# Editing a nanobody against an HPr domain-containing protein

The target is an HPr domain-containing protein from Oscillospiraceae.

Target sequence: MRKEDIPKGIITNMIKAYIRINDLNDIKTLHEAALSCKYDLVVQSVTKILNPKSLMGIFGLGTKKTVSLVAKYDDKRDFLEKFGDLIST

Starting nanobody: QVQLVESGGGLVQPGGSLRLSCVASGFTFHPNGVYFAGWFRQAPGKEREGLSRIILNEPDKTSYSDSVKGRFTISRDNAKNTVYLQMNSLKPEDTAVYYCARIEVNLTTGENEDYWGQGTQVTVSS

Predicted structure:
Amino acid sequence: MRKEDIPKGIITNMIKAYIRINDLNDIKTLHEAALSCKYDLVVQSVTKILNPKSLMGIFGLGTKKTVSLVAKYDDKRDFLEKFGDLIST
Amino acid sequence: QVQLVESGGGLVQPGGSLRLSCVASGFTFHPNGVYFAGWFRQAPGKEREGLSRIILNEPDKTSYSDSVKGRFTISRDNAKNTVYLQMNSLKPEDTAVYYCARIEVNLTTGENEDYWGQGTQVTVSS
């Protein structure tokens, strides 16, 4: 694959996991873990794209749902330490 | 191909202890996979309840439901490809079929592949 065939802004070392948000304590857990992260994070629901480092934004997420969490850096060990308890299985 | 076999169930008096084992076979470990193991139970007429989960990490990360925290302990022996559930201070309310699960999570896509055992009966009664 040639260099110019790679779309601008694609990060090949990303992590994606589905997380379960049952209550406001899970929102707090997600937010606090996100604030401790040095890498960029995105939370995606069906209709929303949210920054979990923004408390005001993440309160709009709601509860009793499963959403995706995307990390823009693939430090698997750190990701699992911070967010592993939230991963929906 | 992948098979999980639970053992260690049986009849025990209240206050007693049991140790469940879950042996996995036929498993293929992928370099980019992340692996969880967990214990669940289901009593007649009730929904399946998650009890404990272990995330294979450095170090391993364990978690417990409030109903079993302090009484049950999940552990593993990697050499035997076995996950355990040590159940102490058993109560009649713990009577159920206990299932182990192994989950592979693909952190590129977020998708899971899960495998379940057949279940082992635990009965806590006088």

All structures and binding outcomes here are computed, not measured.

## 1. T109I

Problem: The binder's Thr109, in CDR3, only grazes target Lys16 and Tyr18. What happens when T109I makes it larger and hydrophobic?

Solution: The candidate ranks far worse, so the starting design remains the current lead. No reliable pose emerges, and threonine's faint contacts do not explain so large a drop.

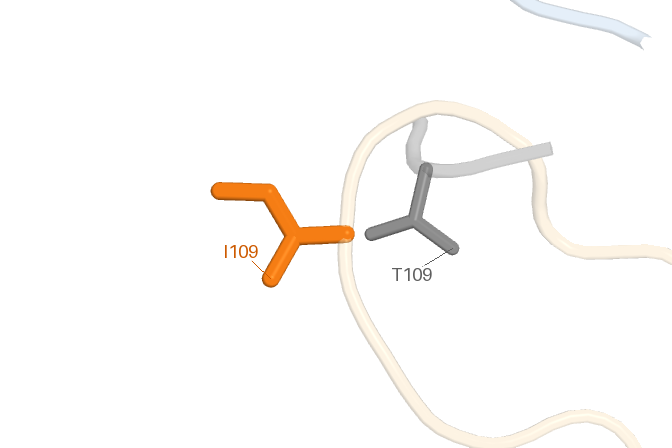
T109I laid onto the earlier pose, with the old side chain gray and the new one orange; target residues, blue in other close-ups, are too distant to draw. Dashes in these pictures mark polar contacts in a single prediction; some don't hold up in repeat predictions, and the text doesn't count them.

## 2. E104R

Problem: Binder Glu104, also in CDR3, has no lasting contact with the target. Does reversing its charge with E104R matter?

Solution: The ranking hardly moves, and the edit is not kept. Arg104 finds no steady partner either, which may be why both charges are tolerated. Binder Asn57 loses its contacts with target Arg77 at no evident cost.

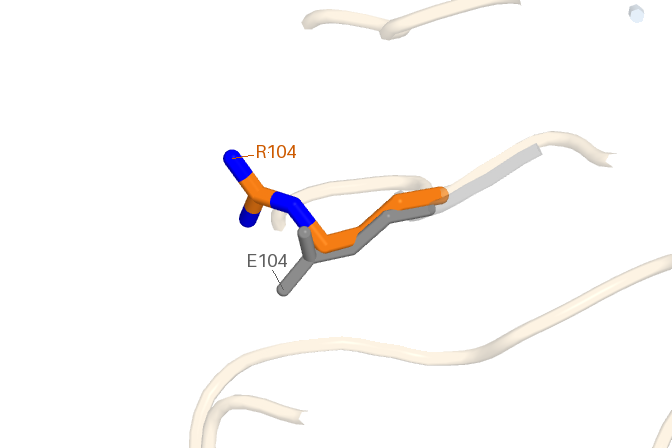
E104R, with no target residue near enough to show.

## 3. N106F

Problem: Asn106 in the binder's CDR3 brushes target Lys16. How does the aromatic ring of N106F fare here?

Solution: It comes out far behind the current lead in the prediction. The binder can no longer be placed with confidence, so the cause is uncertain, but the ring may crowd the interface or disturb the loop.

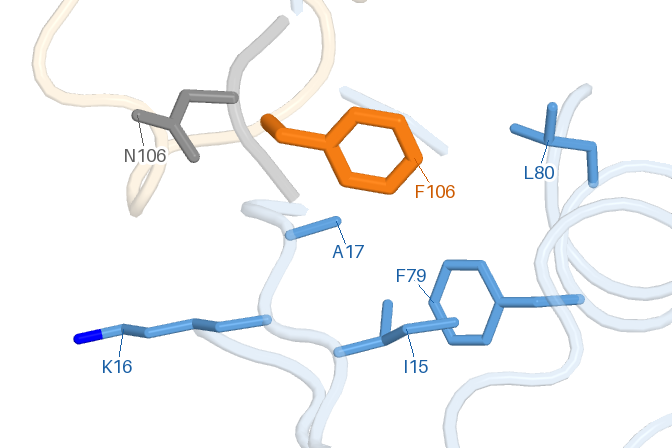
N106F laid onto the earlier pose, with target Ile15, Lys16, Ala17, Phe79 and Leu80.

## 4. G110P

Problem: Binder Gly110, in CDR3, shares a backbone-to-backbone hydrogen bond with Lys16 on a target strand. What does G110P do?

Solution: The edit is predicted to destabilize the complex greatly, and it yields no dependable pose. Proline lacks a backbone NH and restricts the chain's shape, either of which could upset pairing with the strand.

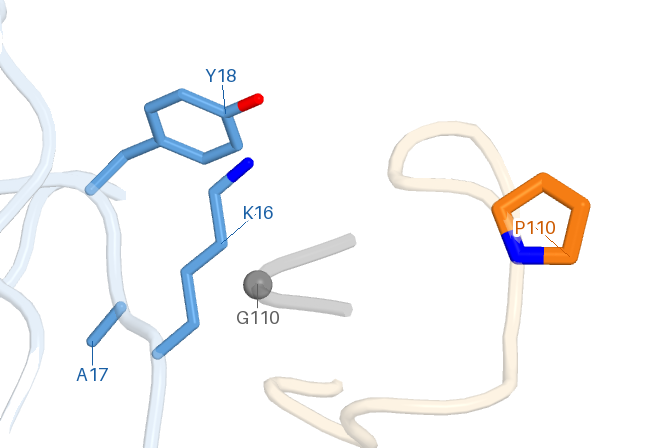
G110P laid onto the earlier pose, beside target Lys16, Ala17 and Tyr18.

## 5. N112R

Problem: The binder's Asn112, in CDR3, hydrogen bonds to the backbone of target Ser88. What follows when N112R supplies a long, positive side chain?

Solution: The candidate ranks level with the current lead and is set aside. Arg112 bonds to the backbone of target Ile87 instead, while binder Ile55 loses its packing and binder Asn57 its hydrogen bond. Trading one backbone partner for another appears to bring no net gain.

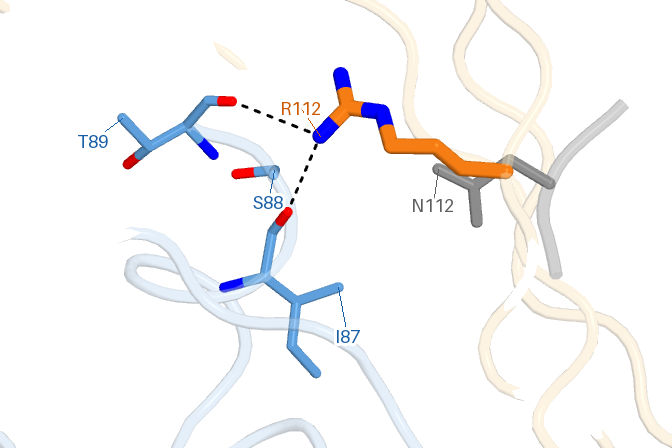
N112R with target Ile87, Ser88 and Thr89.

## 6. K61R

Problem: In CDR2, binder Lys61 lies against the target's helical residues Glu81 and Asp85, forming a salt bridge with the latter. Does K61R change the prediction?

Solution: Not appreciably, so lysine stays. Arg61 keeps the salt bridge and hydrogen bonds to the backbone of target Leu80 and Glu81, while other contacts come and go. Either positive side chain seems to suit this acidic patch.

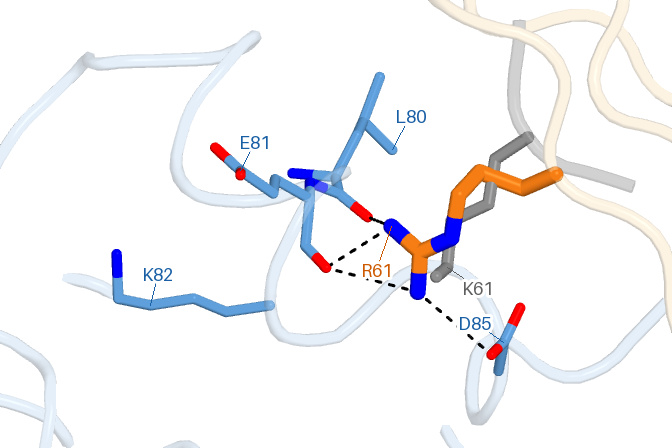
K61R with target Leu80, Glu81, Lys82 and Asp85.

## 7. P59V

Problem: Binder Pro59 sits in CDR2 without a steady target contact. What comes of replacing its ring with a branched side chain in P59V?

Solution: The candidate ranks better and becomes the current lead. Val59 rests against target Leu80 and Glu81. This added nonpolar contact with the helix probably outweighs what is lost: binder Ile55 parts from target Leu80, and binder Asn57 from target Arg77. A freer backbone may also help.

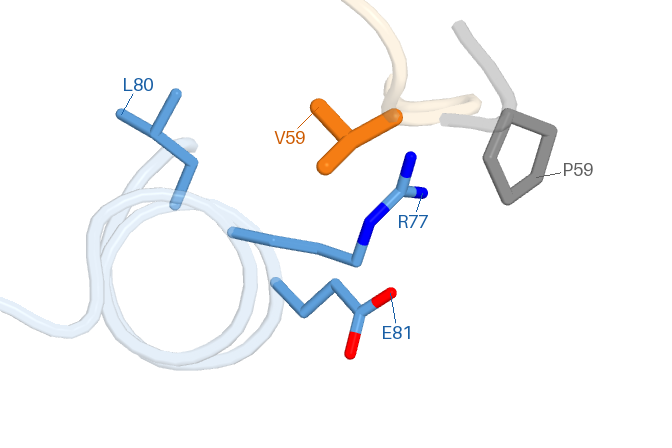
P59V with target Arg77, Leu80 and Glu81.

## 8. K61S

Problem: In the current lead, Lys61 touches target Glu81, hydrogen bonds to its backbone and forms a salt bridge with target Asp85. How does the short, neutral side chain of K61S compare?

Solution: This variant is predicted to bind far more weakly. Ser61 holds no steady contact, the pose shifts, and binder Gly33 loses a backbone hydrogen bond to target Lys76. Since arginine is tolerated here, the position likely needs reach and positive charge.

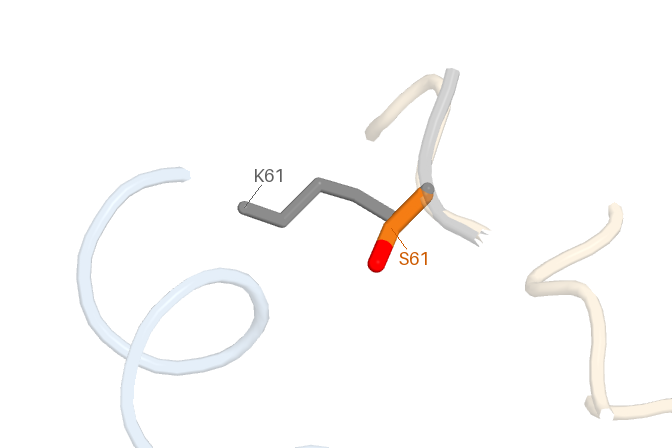
K61S, with the old binder laid onto the new pose and no target residue close enough to draw.

## 9. N112K

Problem: The binder's Asn112 now only skims target Ser88 and Thr89. What is the effect of placing lysine there with N112K?

Solution: The edit is predicted to stabilize the complex, and it joins P59V in the current lead. Lys112 lies along target Thr89 and hydrogen bonds to its backbone. Thr89 ends the target chain shown, so a positive group may be welcome, but arginine's earlier tie suggests that fit matters too.

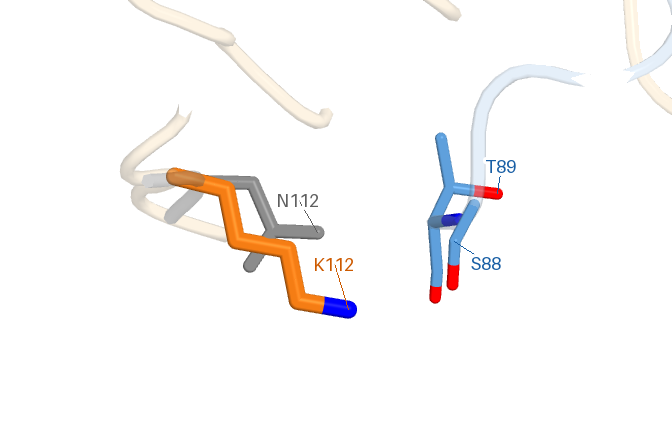
N112K with target Ser88 and Thr89.

## 10. R53H

Problem: Binder Arg53, in CDR2, hydrogen bonds to the backbone of target Gly84, Asp85 and Ile87, and both bonds to and leans on target Thr89. What happens with R53H?

Solution: The candidate falls far behind in the prediction. His53 maintains none of those contacts. Arginine can donate hydrogen bonds to several carbonyls where the target helix ends, and the shorter, mostly neutral histidine probably cannot span them.

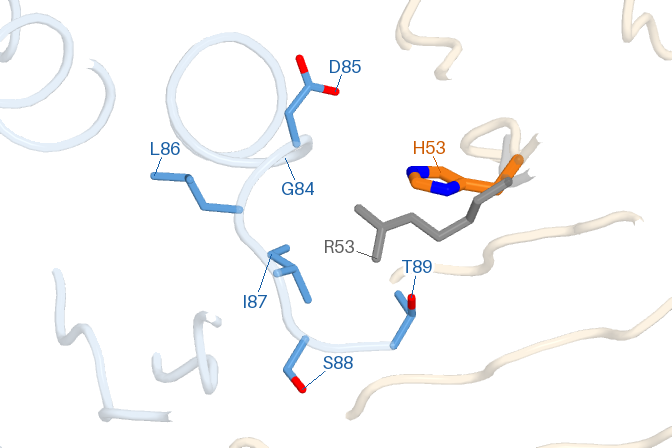
R53H with the target stretch from Gly84 to Thr89.

## 11. K112Q

Problem: The current lead's Lys112 contacts target Thr89 through packing and a hydrogen bond to its backbone. How does the polar but uncharged K112Q rank?

Solution: It ranks worse, and lysine is retained. Gln112 scarcely reaches target Ser88 and Thr89, and binder Arg53 stops packing against Thr89. Of the residues tried here, only lysine engages Thr89 firmly, which plausibly accounts for its advantage.

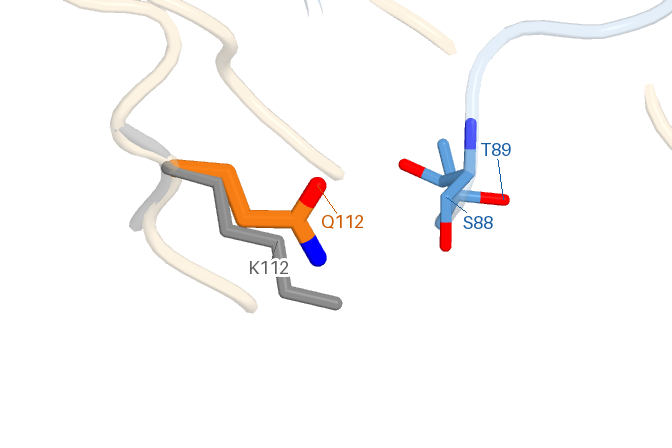
K112Q with target Ser88 and Thr89.

## 12. E58Y

Problem: Binder Glu58, in CDR2, hydrogen bonds through its backbone to target Arg77. What does an aromatic side chain do in E58Y?

Solution: The candidate is predicted to bind more tightly and becomes the current lead, carrying E58Y/P59V/N112K. Tyr58 keeps the backbone bond and settles against target Lys76 and Leu80. Binder Val59 gains contact with target Arg77, while binder Asn57 leaves target Leu80. The ring likely covers leucine and the hydrocarbon part of lysine better than glutamate can.

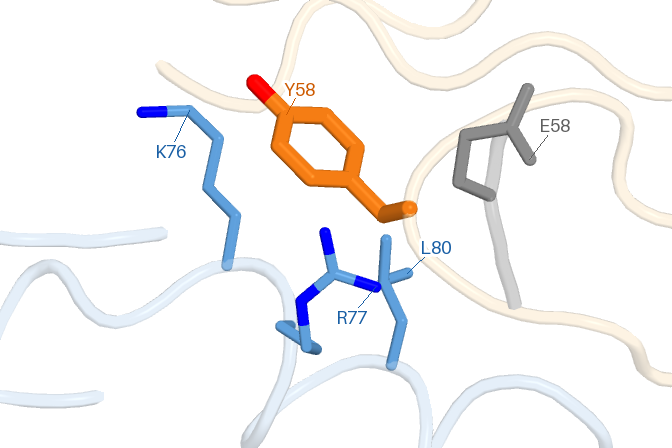
E58Y, with the old binder laid onto the new pose, beside target Lys76, Arg77 and Leu80.

## 13. G110A

Problem: Binder Gly110 now makes only glancing contact with target Lys16, Ala17 and Tyr18. Does the methyl group added by G110A make a difference?

Solution: The prediction is essentially unchanged, so glycine stays. Ala110 packs against those same residues without a clear benefit. Its tolerance suggests that proline's trouble comes from its ring and missing NH, and that glycine is not strictly required.

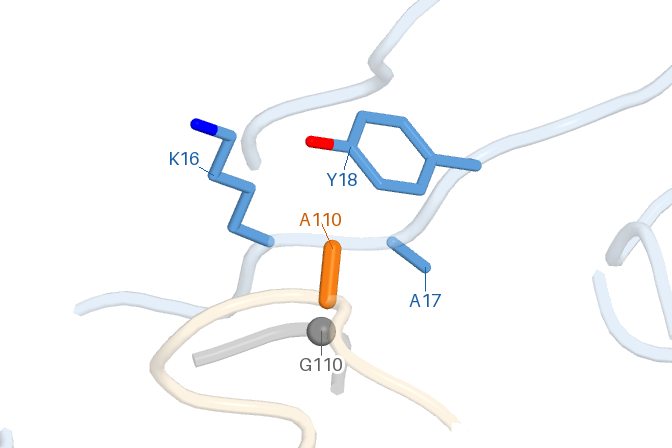
G110A with target Lys16, Ala17 and Tyr18.

## 14. I103T

Problem: Ile103 in the binder's CDR3 rests on target Thr89. What if I103T makes it smaller and more polar?

Solution: The two designs rank about equally, and the current lead stands. Thr103 still meets target Thr89, so a smaller branched side chain appears sufficient for this contact.

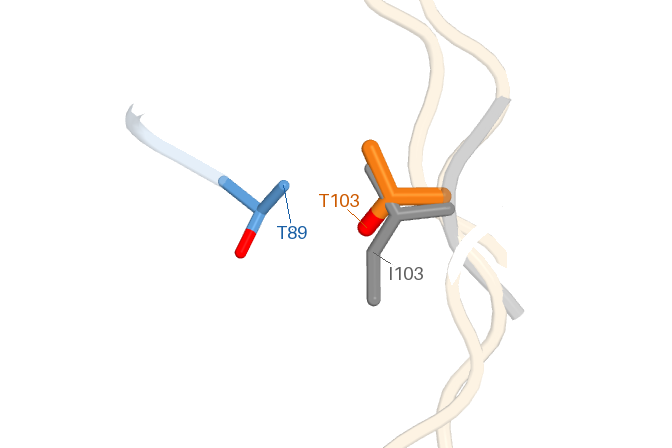
I103T with target Thr89.

## 15. V34Q

Problem: The binder's Val34, in CDR1, sits against target Leu80. How does the longer, polar side chain of V34Q fare?

Solution: It ranks far worse than the current lead. Gln34 still touches target Leu80, and binder Lys61 loses its packing against target Asp85. These contacts explain little of the drop, though burying a polar amide beside leucine may be costly.

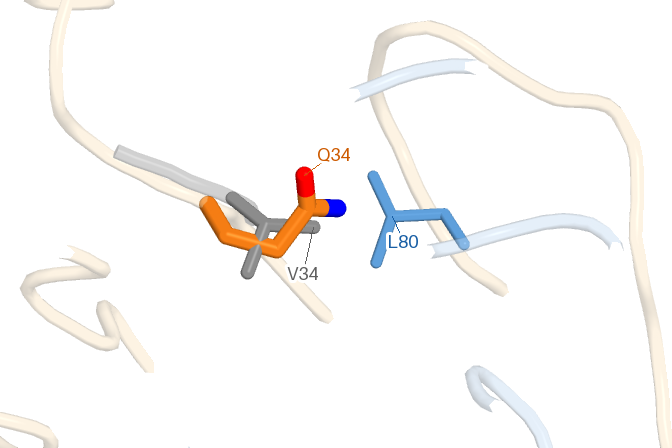
V34Q with target Leu80.

## 16. L107N

Problem: Binder Leu107, in CDR3, nestles against target Ile15 and Lys76 and pairs backbone to backbone with target Lys16. What results from L107N, similar in size but polar?

Solution: Predicted binding is much weaker. Asn107 keeps the backbone pairing and hydrogen bonds to target Lys76, as do the backbones of binder Pro31 and Gly33. However, leucine's packing disappears, and binder Tyr58 and Val59 lose some of their hold on the target helix. The new bonds apparently cannot replace the hydrophobic fit.

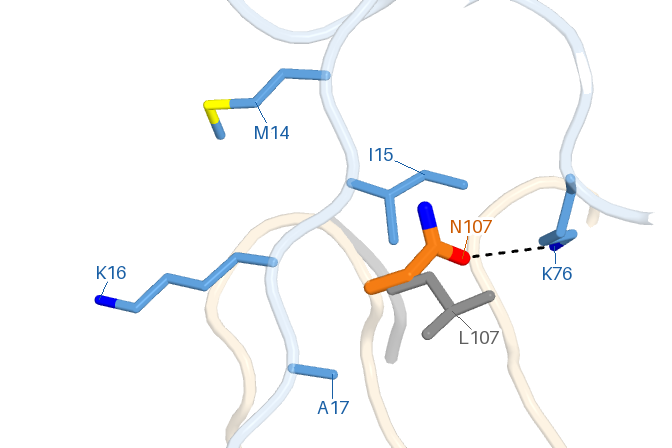
L107N with target Met14, Ile15, Lys16, Ala17 and Lys76.

## 17. P31Q

Problem: Pro31 in the binder's CDR1 lightly brushes target Lys76. What does the more flexible P31Q bring?

Solution: It roughly ties with the current lead and is not adopted. Gln31 only grazes target Lys8 and Lys76, suggesting that this position is peripheral.

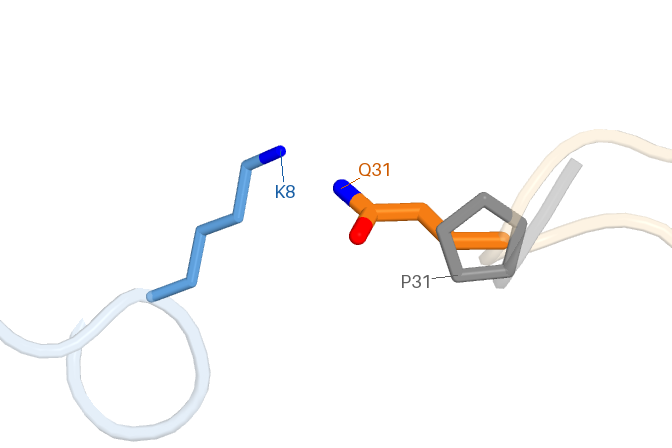
P31Q with target Lys8.

## What this target wants from a binder

The best design overall is candidate 12, with E58Y/P59V/N112K. It ranks far better than the start, and its interface is predicted with confidence.

Final sequence: QVQLVESGGGLVQPGGSLRLSCVASGFTFHPNGVYFAGWFRQAPGKEREGLSRIILNYVDKTSYSDSVKGRFTISRDNAKNTVYLQMNSLKPEDTAVYYCARIEVNLTTGEKEDYWGQGTQVTVSS

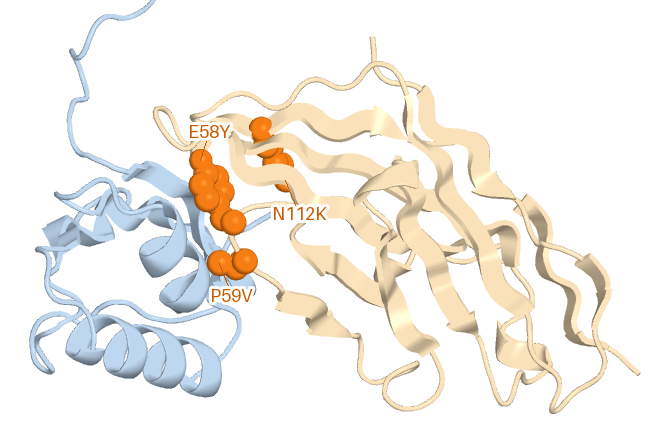
The final complex, with the target pale blue, the binder pale orange and side chains that differ from the start as orange spheres.

The predictions favor nonpolar cover for the target helix around Leu80, supplied by binder Val34, Val59 and the ring of Tyr58. Nearby, they favor a hydrophobic residue at binder position 107, where leucine meets target Ile15 and Lys76 while its backbone pairs with target Lys16.

From the end of that helix to the target's tail, they favor long, positive side chains. Binder position 61 takes lysine or arginine for the salt bridge to target Asp85, position 53 takes arginine to bond with the target backbone, and position 112 does best with lysine against target Thr89. Binder Phe36 and Ile103 also pack against this tail; the former is untested, and the latter tolerates threonine.

The edits to avoid, by these predictions, are polar amides at binder positions 34 and 107 and shorter, neutral replacements for Arg53, Lys61 or Lys112. Within CDR3, phenylalanine at 106, isoleucine at 109 and proline at 110 are strongly disfavored, so light contact with the target does not always make a position free to change.